The target is GSK3-beta interaction protein from Neognathae.

Target sequence: METDCSPMELTNNTESEEDSDYRDFEEADVKDMRLEAEAVVNDVLFAVSNMFVSKTLPCAEDVAYINVETRERGRYCVELTDSGLRVVAYDFDQTDDSLQNPYHETVYSLLDTLSPAYREVFGNALLQRLEALKRDSQS

Starting minibinder sequence: SNYFLKKIKEKQILETYVKVLFKIIKIEKLIKTGSGVSKKEIQKMIDEALIILKKAMKENKELENQ

Predicted structure:
Amino acid sequence: METDCSPMELTNNTESEEDSDYRDFEEADVKDMRLEAEAVVNDVLFAVSNMFVSKTLPCAEDVAYINVETRERGRYCVELTDSGLRVVAYDFDQTDDSLQNPYHETVYSLLDTLSPAYREVFGNALLQRLEALKRDSQS
Amino acid sequence: SNYFLKKIKEKQILETYVKVLFKIIKIEKLIKTGSGVSKKEIQKMIDEALIILKKAMKENKELENQ
């Protein structure tokens, strides 16, 4: 059982350097792939039947797993690492070491491969948003 | 029939859709903040994004019909 507190990130150092103090005791949570996986899910949830970060597969600082159910009812487990995203199983919460699926740089690329309907759904959603903006801006 | 050329075009269409998404987000932010940008400029940005999107959607439809 682990009850470690995740120390807070101190100051942002890309804009200023007034924060050159000692903060080395708080660096461990800067790369949390679970947080990146949640952001990925939020970006594309509109275009799939179900998508969520795995709660049962072990996650680490450098790896997270995402379960995906496409509109075609295909189920996948997707591994997210610094190398990108790849399918590691054809069901939820599983990994299959025999699979050698390629990495995708973006979740959009992955979903376009897994879901024939995805690109059409994406385009139609964009069109609907732009047409709504156009109607609202003309009133 | 050429699988690799089709995949390249599909990837290009997807990249265009992502670019349009970011344009939409920018337009929505400008409208929400109400800052300095005229209604006419916002309408122009919307129309330009629509042109880009509709061209990509037409290309996607043609690709799916091959």
């Amino acid at each position: 059982m682990e009850t470690d507190c995740s120390p807070m990130e101190l100051t942002n150092n890309t804009e200023s350097e007034e924060d050159s103090d000692y903060r080395d005791f708080e660096e461990a949570d800067v790369k949390d792939m679970r947080l990146e996986a949640e952001a990925v899910v939020n970006d594309v949830l509109f275009a799939v039947s179900n998508m969520f970060v795995s709660k049962t597969l072990p996650c680490a600082e450098d790896v997270a797993y995402i379960n995906v159910e496409t509109r075609e009812r295909g189920r996948y487990c997707v591994e997210l690492t610094d190398s990108g995203l790849r399918v590691v199983a054809y069901d939820f919460d599983q990994t299959d070491d025999s699979l050698q699926n390629p990495y995708h740089e973006t979740v959009y690329s992955l979903l376009d491969t897994l879901s024939p309907a995805y690109r059409e759904v994406f385009g139609n959603a964009l069109l609907q948003r732009l047409e709504a903006l156009k109607r609202d801006s003309q009133s | 029939s050429n699988y690799f050329l089709k995949k390249i075009k599909e990837k290009q269409i997807l990249e265009t859709y992502v670019k349009v998404l970011f344009k939409i987000i920018k337009i929505e932010k400008l409208i929400k903040t109400g800052s300095g940008v005229s209604k006419k400029e916002i309408q122009k940005m919307i129309d330009e994004a629509l042109i880009i999107l509709k061209k990509a959607m037409k290309e996607n439809k043609e690709l799916e019909n091959q």

All structures and outcomes described here are computational predictions, and none has been measured by experiment.

## Candidate 1: positions 10, 43, 46 and 49

The binder's Glu10 changes to Asp, Gln43 to Thr, Ile46 to Met and Ala49 to Val, and the candidate ranks level with the start. Asp10 keeps the salt bridge to target Arg119. Met46 extends its packing to target Leu130, but Thr43 loses a hydrogen bond to the target backbone at Ser137, so gain and loss may cancel. The starting sequence remains the working design.

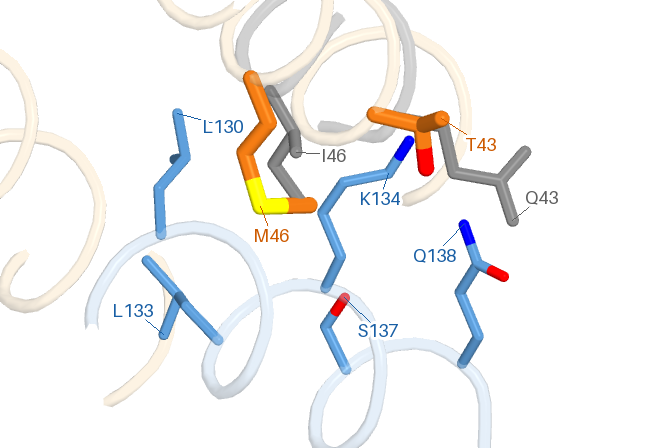
Ile46 to Met and Gln43 to Thr, old side chains gray and new ones orange, with target Leu130, Leu133, Lys134 and Ser137 in blue. These views use one predicted model apiece and draw its polar contacts as dashes; a bond that most other predictions lack is treated as absent in the text.

## Candidate 2: positions 10, 24, 28 and 49

With Glu10 to Ile, Ile24 to Pro, Glu28 to Gln and Ala49 to Val, the binder ranks far lower. No reliable complex is predicted, so only the old contacts offer clues. Ile24, in the first helix, rests against target Leu126, Arg129 and Leu130, and proline probably distorts that helix. The charges that pair with target Arg119 and Arg129 also disappear. The changes are dropped.

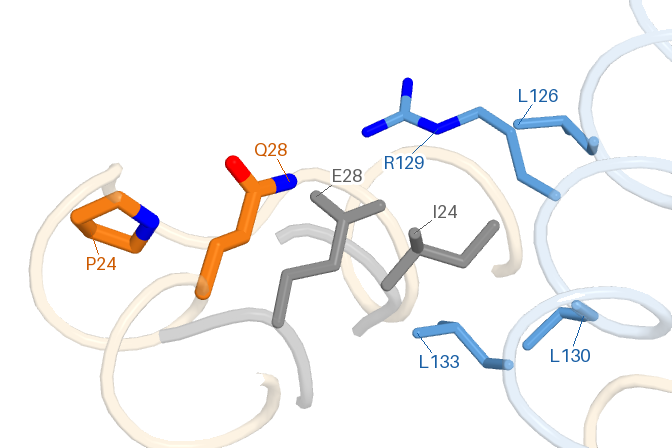
Ile24 to Pro and Glu28 to Gln, superimposed on the working design's pose beside target Leu126, Arg129, Leu130 and Leu133.

## Candidate 3: positions 21 and 60

Changing Leu21 to His and Asn60 to Asp makes binding more likely, by the model. Leu21 touches target Phe122 and Leu126. Histidine retains these, reaches the target's Phe46 and Tyr108, and hydrogen-bonds to its Asp43 and Arg129. A ring with polar nitrogens plausibly suits this meeting of aromatic and charged groups.

On the binder's second helix, Asp60 turns a hydrogen bond with target Arg119 into a salt bridge. Either change could account for the gain, and both enter the working design.

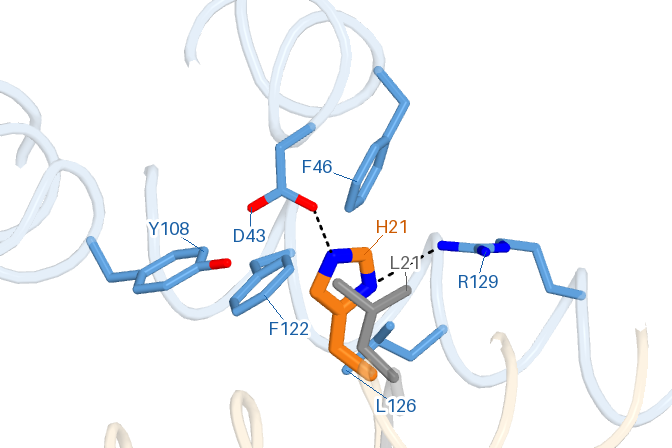
Leu21 to His among target Asp43, Phe46, Tyr108, Phe122, Leu126 and Arg129.

## Candidate 4: positions 17, 33, 47 and 57

Tyr17 to Lys, Thr33 to Lys, Asp47 to Asn and Met57 to Ile together rank higher. Lys17 gives up tyrosine's packing against target Arg119 and Leu126, but still lies along Phe122 and Gly123 and hydrogen-bonds to the Arg119 backbone. Lys33 has no lasting partner, Asn47 forfeits a salt bridge to target Lys134, and Ile57 retains only target Leu127. These mostly reduced contacts do not explain the improvement. All four changes are carried forward.

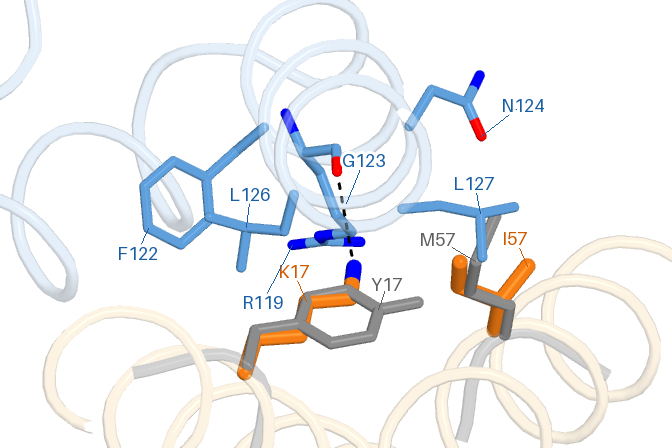
Tyr17 to Lys and Met57 to Ile beside target Arg119, Phe122, Gly123 and Leu127.

## Candidate 5: positions 25, 47, 49 and 60

The ranking hardly moves with Ile25 to Lys, Asn47 to Asp, Ala49 to Ser and Asp60 to Asn. Lys25 forms a salt bridge with target Asp43, which isoleucine only grazes, and Asp47 recovers the bridge to target Lys134. Ser49 stays against target Leu130, while Asn60 lets go of target Arg119. Added charge pairs bring no net benefit here, and the working design stands.

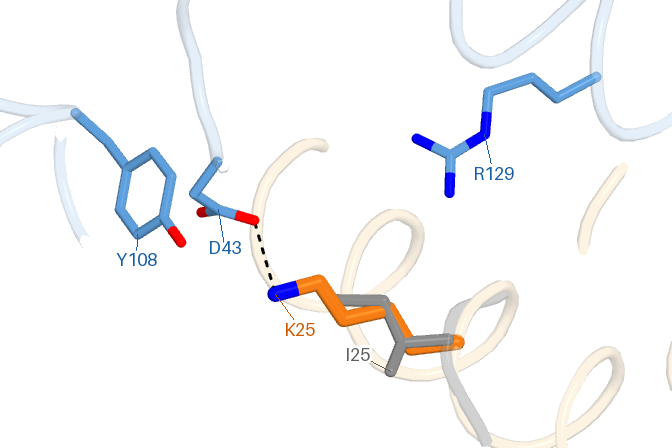
Ile25 to Lys near target Asp43, Tyr108 and Arg129.

## Candidate 6: positions 17, 28, 31 and 53

This candidate takes Lys17 to Trp, Glu28 to Tyr, Ile31 to Phe and Leu53 to Met, and ranks lower. The rings add packing, Trp17 with target Arg119 and Leu126, and Phe31 with target Asp136 and Ser137. However, Tyr28 cannot keep the salt bridge to target Arg129, and Met53 trades target Leu127 for Gly123. Those losses may outweigh the extra surface covered, and nothing is kept.

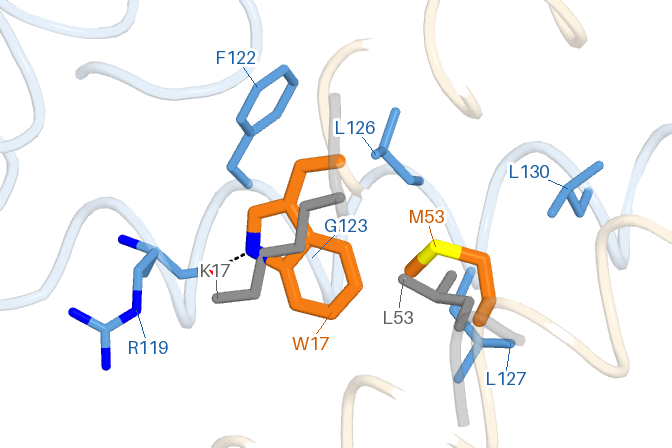
Lys17 to Trp and Leu53 to Met against target Arg119, Phe122, Gly123, Leu126 and Leu127.

## Candidate 7: positions 28, 39, 54 and 60

After Glu28 to Asp, Lys39 to Arg, Lys54 to Gln and Asp60 to Glu, predicted binding is about as likely as before. The shorter Asp28 still pairs with target Arg129 but no longer reaches Leu133. Arg39 hydrogen-bonds to the target backbone at Ser137 and Gln138, perhaps offsetting the looser contact of Gln54 and Glu60 with target Leu127 and Arg119, respectively. The candidate is set aside.

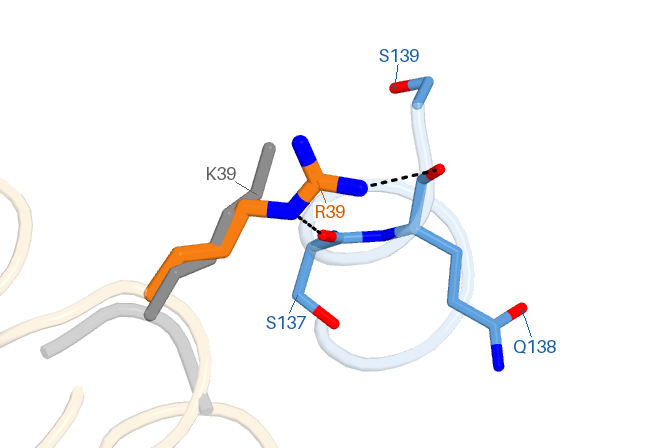
Lys39 to Arg beside target Ser137, Gln138 and Ser139.

## Candidate 8: positions 20, 25, 43 and 47

Val20 to Phe, Ile25 to Asp, Gln43 to Asn and Asn47 to Trp leave the rank essentially unchanged. Asp25 pairs with target Arg129, Asn43 hydrogen-bonds to target Ser137, and Trp47 leans on target Lys134. Phe20 finds no stable partner despite its size, and binder Glu10 loses its bridge to target Arg119. The exchange appears even and is not adopted.

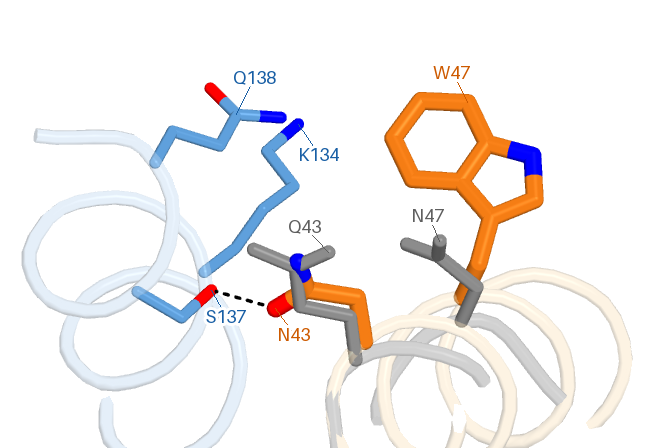
Gln43 to Asn and Asn47 to Trp with target Lys134, Ser137 and Gln138.

## Candidate 9: positions 46 and 54

A binder with Ile46 to Val and Lys54 to Gln ranks alongside the working design, which stays in place. Though smaller, Val46 holds target Leu133 and Lys134 and also meets Leu130, while Gln54 largely withdraws from target Leu127. As with methionine earlier, position 46 seems to accept nonpolar side chains of different shapes.

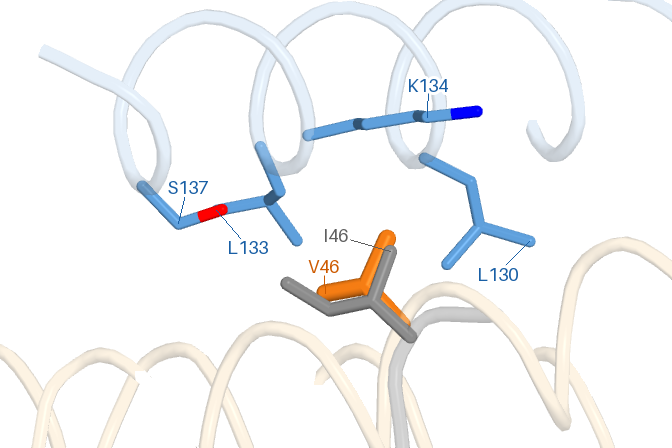
Ile46 to Val facing target Leu130, Leu133 and Lys134.

## Candidate 10: positions 17, 53, 59 and 60

Lys17 to Phe, Leu53 to Asn, Glu59 to Val and Asp60 to Asn make no clear difference in rank. Phe17 exchanges a backbone hydrogen bond for wider packing that includes target Leu126. Asn53 does the reverse, leaving target Leu126 and Leu127 and bonding to the Gly123 backbone. Asn60 hydrogen-bonds to target Arg119, and Val59 stays out of the interface. The trades seem to balance, and none is retained.

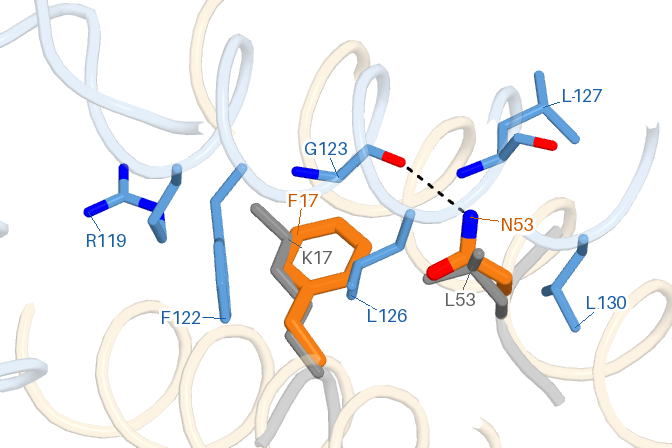
Lys17 to Phe and Leu53 to Asn along target Phe122, Gly123, Leu126 and Leu130.

## Candidate 11: positions 14 and 21

By the model, Leu14 to Glu with His21 to Asn makes binding far less likely. Leu14 lies against target Tyr108, Ser109 and Asp112, so glutamate brings a negative charge toward an acidic neighbour, although it bonds to the Ser109 backbone. Asn21 hydrogen-bonds to target Arg129 but loses Asp43, Tyr108 and Phe122, and binder Phe22 also leaves target Tyr108. Either change could be disrupting this aromatic patch, and both are discarded.

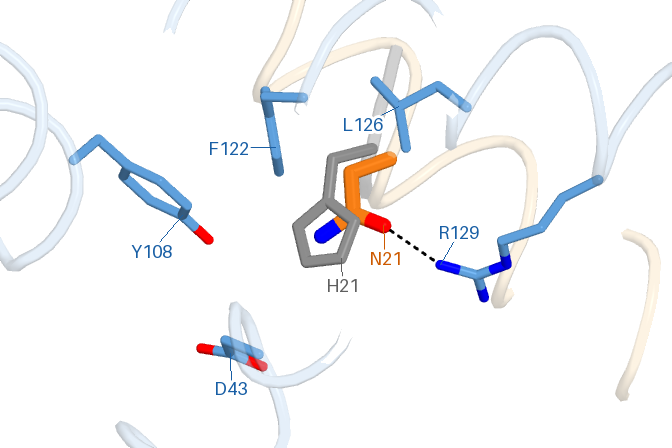
His21 to Asn amid target Asp43, Tyr108, Phe122, Leu126 and Arg129.

## Candidate 12: positions 50 and 53

The rank holds steady with Leu50 to Thr and Leu53 to Phe. The small Thr50 surrenders most of leucine's contact with target Leu130 and Glu131. A helical turn away, Phe53 keeps target Leu126, Leu127 and Leu130 and adds Gly123, so the larger residue may compensate for the smaller. The working design is unchanged.

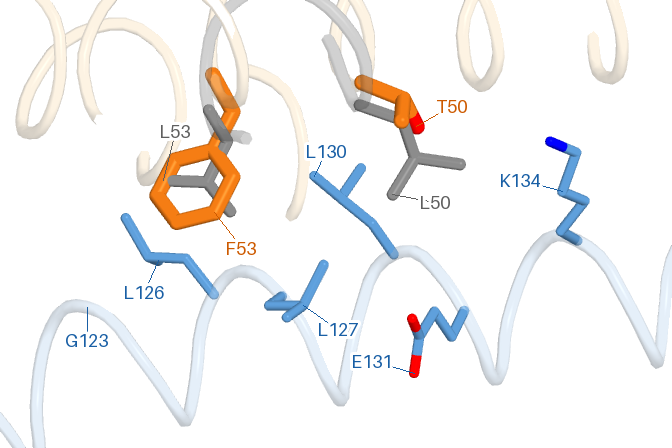
Leu53 to Phe and Leu50 to Thr over target Gly123, Leu126, Leu127, Leu130 and Glu131.

## Candidate 13: positions 17, 20, 25 and 28

Combining Lys17 to Glu, Val20 to Ala, Ile25 to Leu and Glu28 to Lys gives much the same rank. Glu17 rests on target Arg119 and Phe122, while Ala20 and Leu25 touch little or nothing. Lys28 still meets target Leu133 but replaces the salt bridge to Arg129 with a like charge. That bridge therefore looks dispensable, and its loss alone is unlikely to explain candidate 6. These changes are not kept.

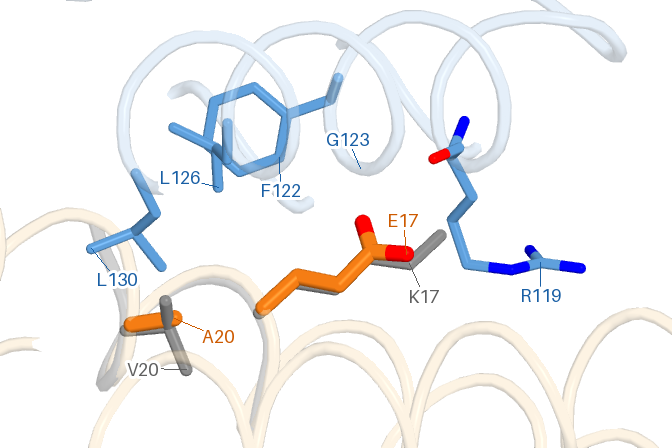
Lys17 to Glu and Val20 to Ala near target Arg119, Phe122 and Leu126.

## Candidate 14: positions 17, 21, 39 and 47

Lys17 to Arg, His21 to Asp, Lys39 to Val and Asn47 to His send the binder far down the ranking. Arg17 pairs with target Asp112 but approaches the positive Arg119. Asp21 pairs with target Arg129 while abandoning Asp43, Tyr108 and Phe122. Positions 39 and 47 make little contact before or after. The parallel with candidate 11 suggests that losing histidine is costly, though neither isolates it. The candidate is rejected.

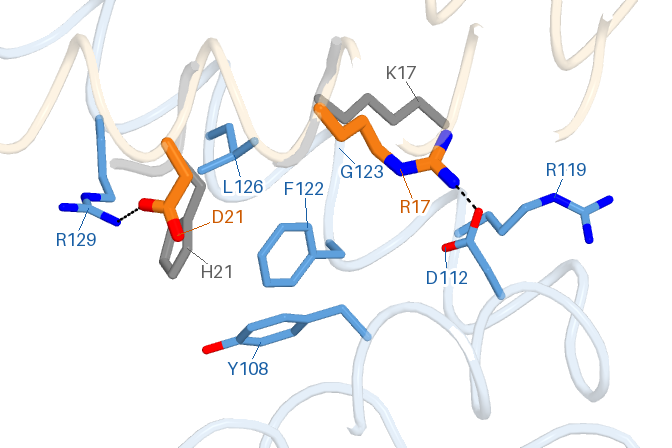
His21 to Asp and Lys17 to Arg with target Tyr108, Asp112, Arg119, Phe122 and Arg129.

## Candidate 15: positions 43, 53, 54 and 57

In the second helix, Gln43 changes to Glu, Leu53 to Pro, Lys54 to Asn and Ile57 to Gln, and the result ranks much lower. Glu43 loses the backbone hydrogen bond at target Ser137, and Pro53 loses target Leu126. Asn54 stays on target Leu127, and Gln57 gains hydrogen bonds to target Glu120 and Asn124. Since candidate 10 tolerates reduced packing at position 53, helix distortion by proline, which lacks a backbone amide hydrogen, is a likelier cause. Nothing is carried forward.

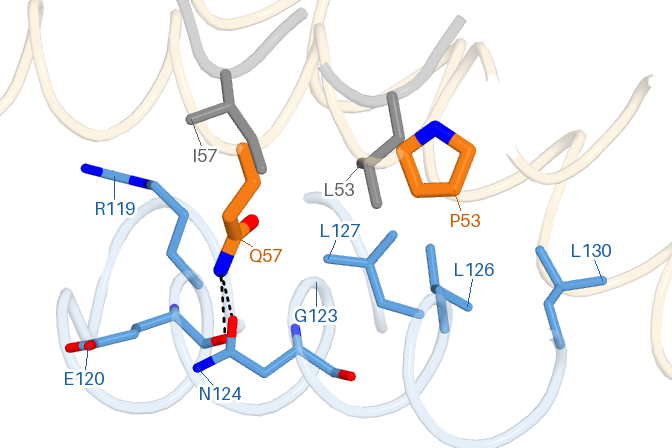
Leu53 to Pro and Ile57 to Gln beside target Glu120, Asn124, Leu126 and Leu127.

## Candidate 16: positions 10, 16, 25 and 47

With Glu10 to Lys, Thr16 to Ile, Ile25 to Lys and Asn47 to Met, the model finds the candidate more likely to bind. Lys25 bridges to target Asp43, and Met47 lies against target Lys134, whose long hydrocarbon stem can suit a nonpolar partner. Lys10 merely packs against target Arg119, whose salt bridge passes to binder Asp60. Ile16 makes no persistent contact. Lys25 also appears in the neutral candidate 5, so credit belongs to the combination, which becomes the working design.

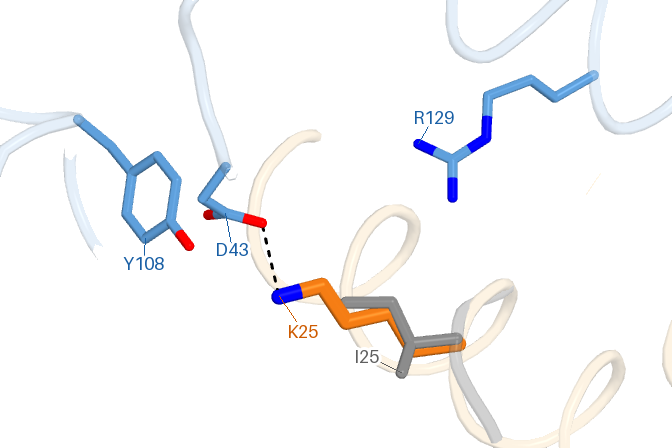
Ile25 to Lys with target Asp43, Tyr108 and Arg129.

## Candidate 17: positions 10, 17, 21 and 48

Lys10 to Glu, Lys17 to Phe, His21 to Phe and Glu48 to Asp rank far below the working design. Glu10 regains its bridge to target Arg119, Phe17 packs as in candidate 10, and Asp48 is off the interface. Phe21 covers target Tyr108, Phe122 and Leu126 but cannot hydrogen-bond to Asp43, and binder Phe22 slips off target Tyr108. Because Glu10 and Phe17 are tolerated in earlier designs, a ring alone is probably insufficient at position 21. The changes are dropped.

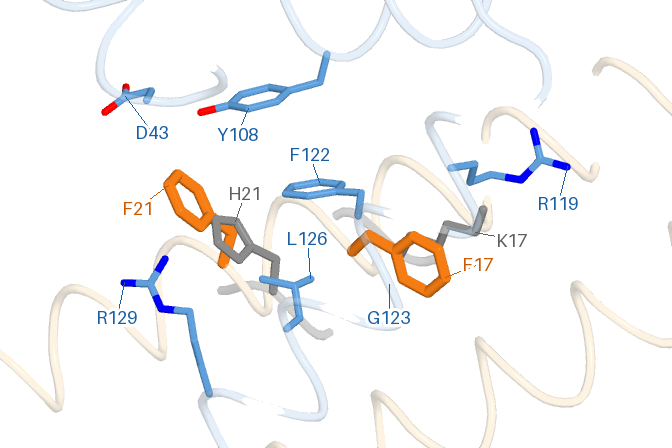
His21 to Phe and Lys17 to Phe among target Asp43, Tyr108, Arg119, Phe122 and Leu126.

## What the target asks of a binder

Candidate 16 is the best design overall and includes changes inherited from candidates 3 and 4. It ranks far higher than the start, and its interface is predicted with confidence.

Final sequence: SNYFLKKIKKKQILEIKVKVHFKIKKIEKLIKKGSGVSKKEIQKMIMEALIILKKAIKEDKELENQ

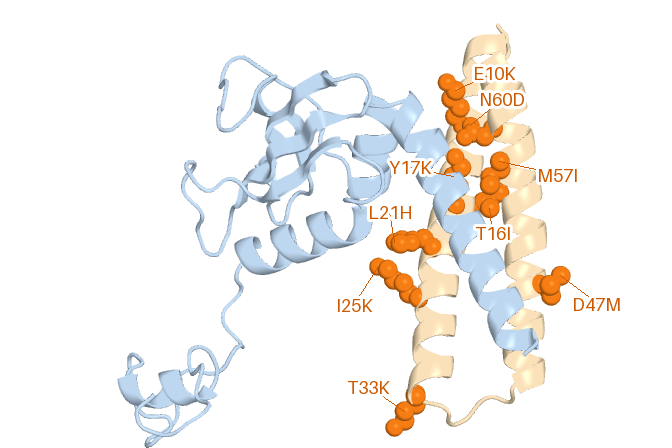
The whole final complex, target pale blue and binder pale orange, with side chains that differ from the start as orange spheres.

The predictions favor histidine at binder position 21, where it both hydrogen-bonds to target Asp43 and packs against Tyr108, Phe122 and Leu126. Every candidate that replaces it ranks far lower, although always with other changes present. Nearby, the binder's nonpolar Leu14, Val18 and Phe22 cover target Tyr108. Its Ile24, Ile46, Leu50, Leu53 and Ile57 line the target's strip of Leu126, Leu127, Leu130 and Leu133, with some freedom of size and polarity at positions 50 and 53.

Around this core, the favored binder sets Lys17 at the backbone of target Arg119 and Met47 against target Lys134. Its Lys25, Glu28, Lys54 and Asp60 pair with target Asp43, Arg129, Glu131 and Arg119, respectively, though individual salt bridges appear negotiable. The predictions argue against proline within either helix and, less certainly, an acid at position 14, and they give no consistent reward for simply adding aromatic bulk.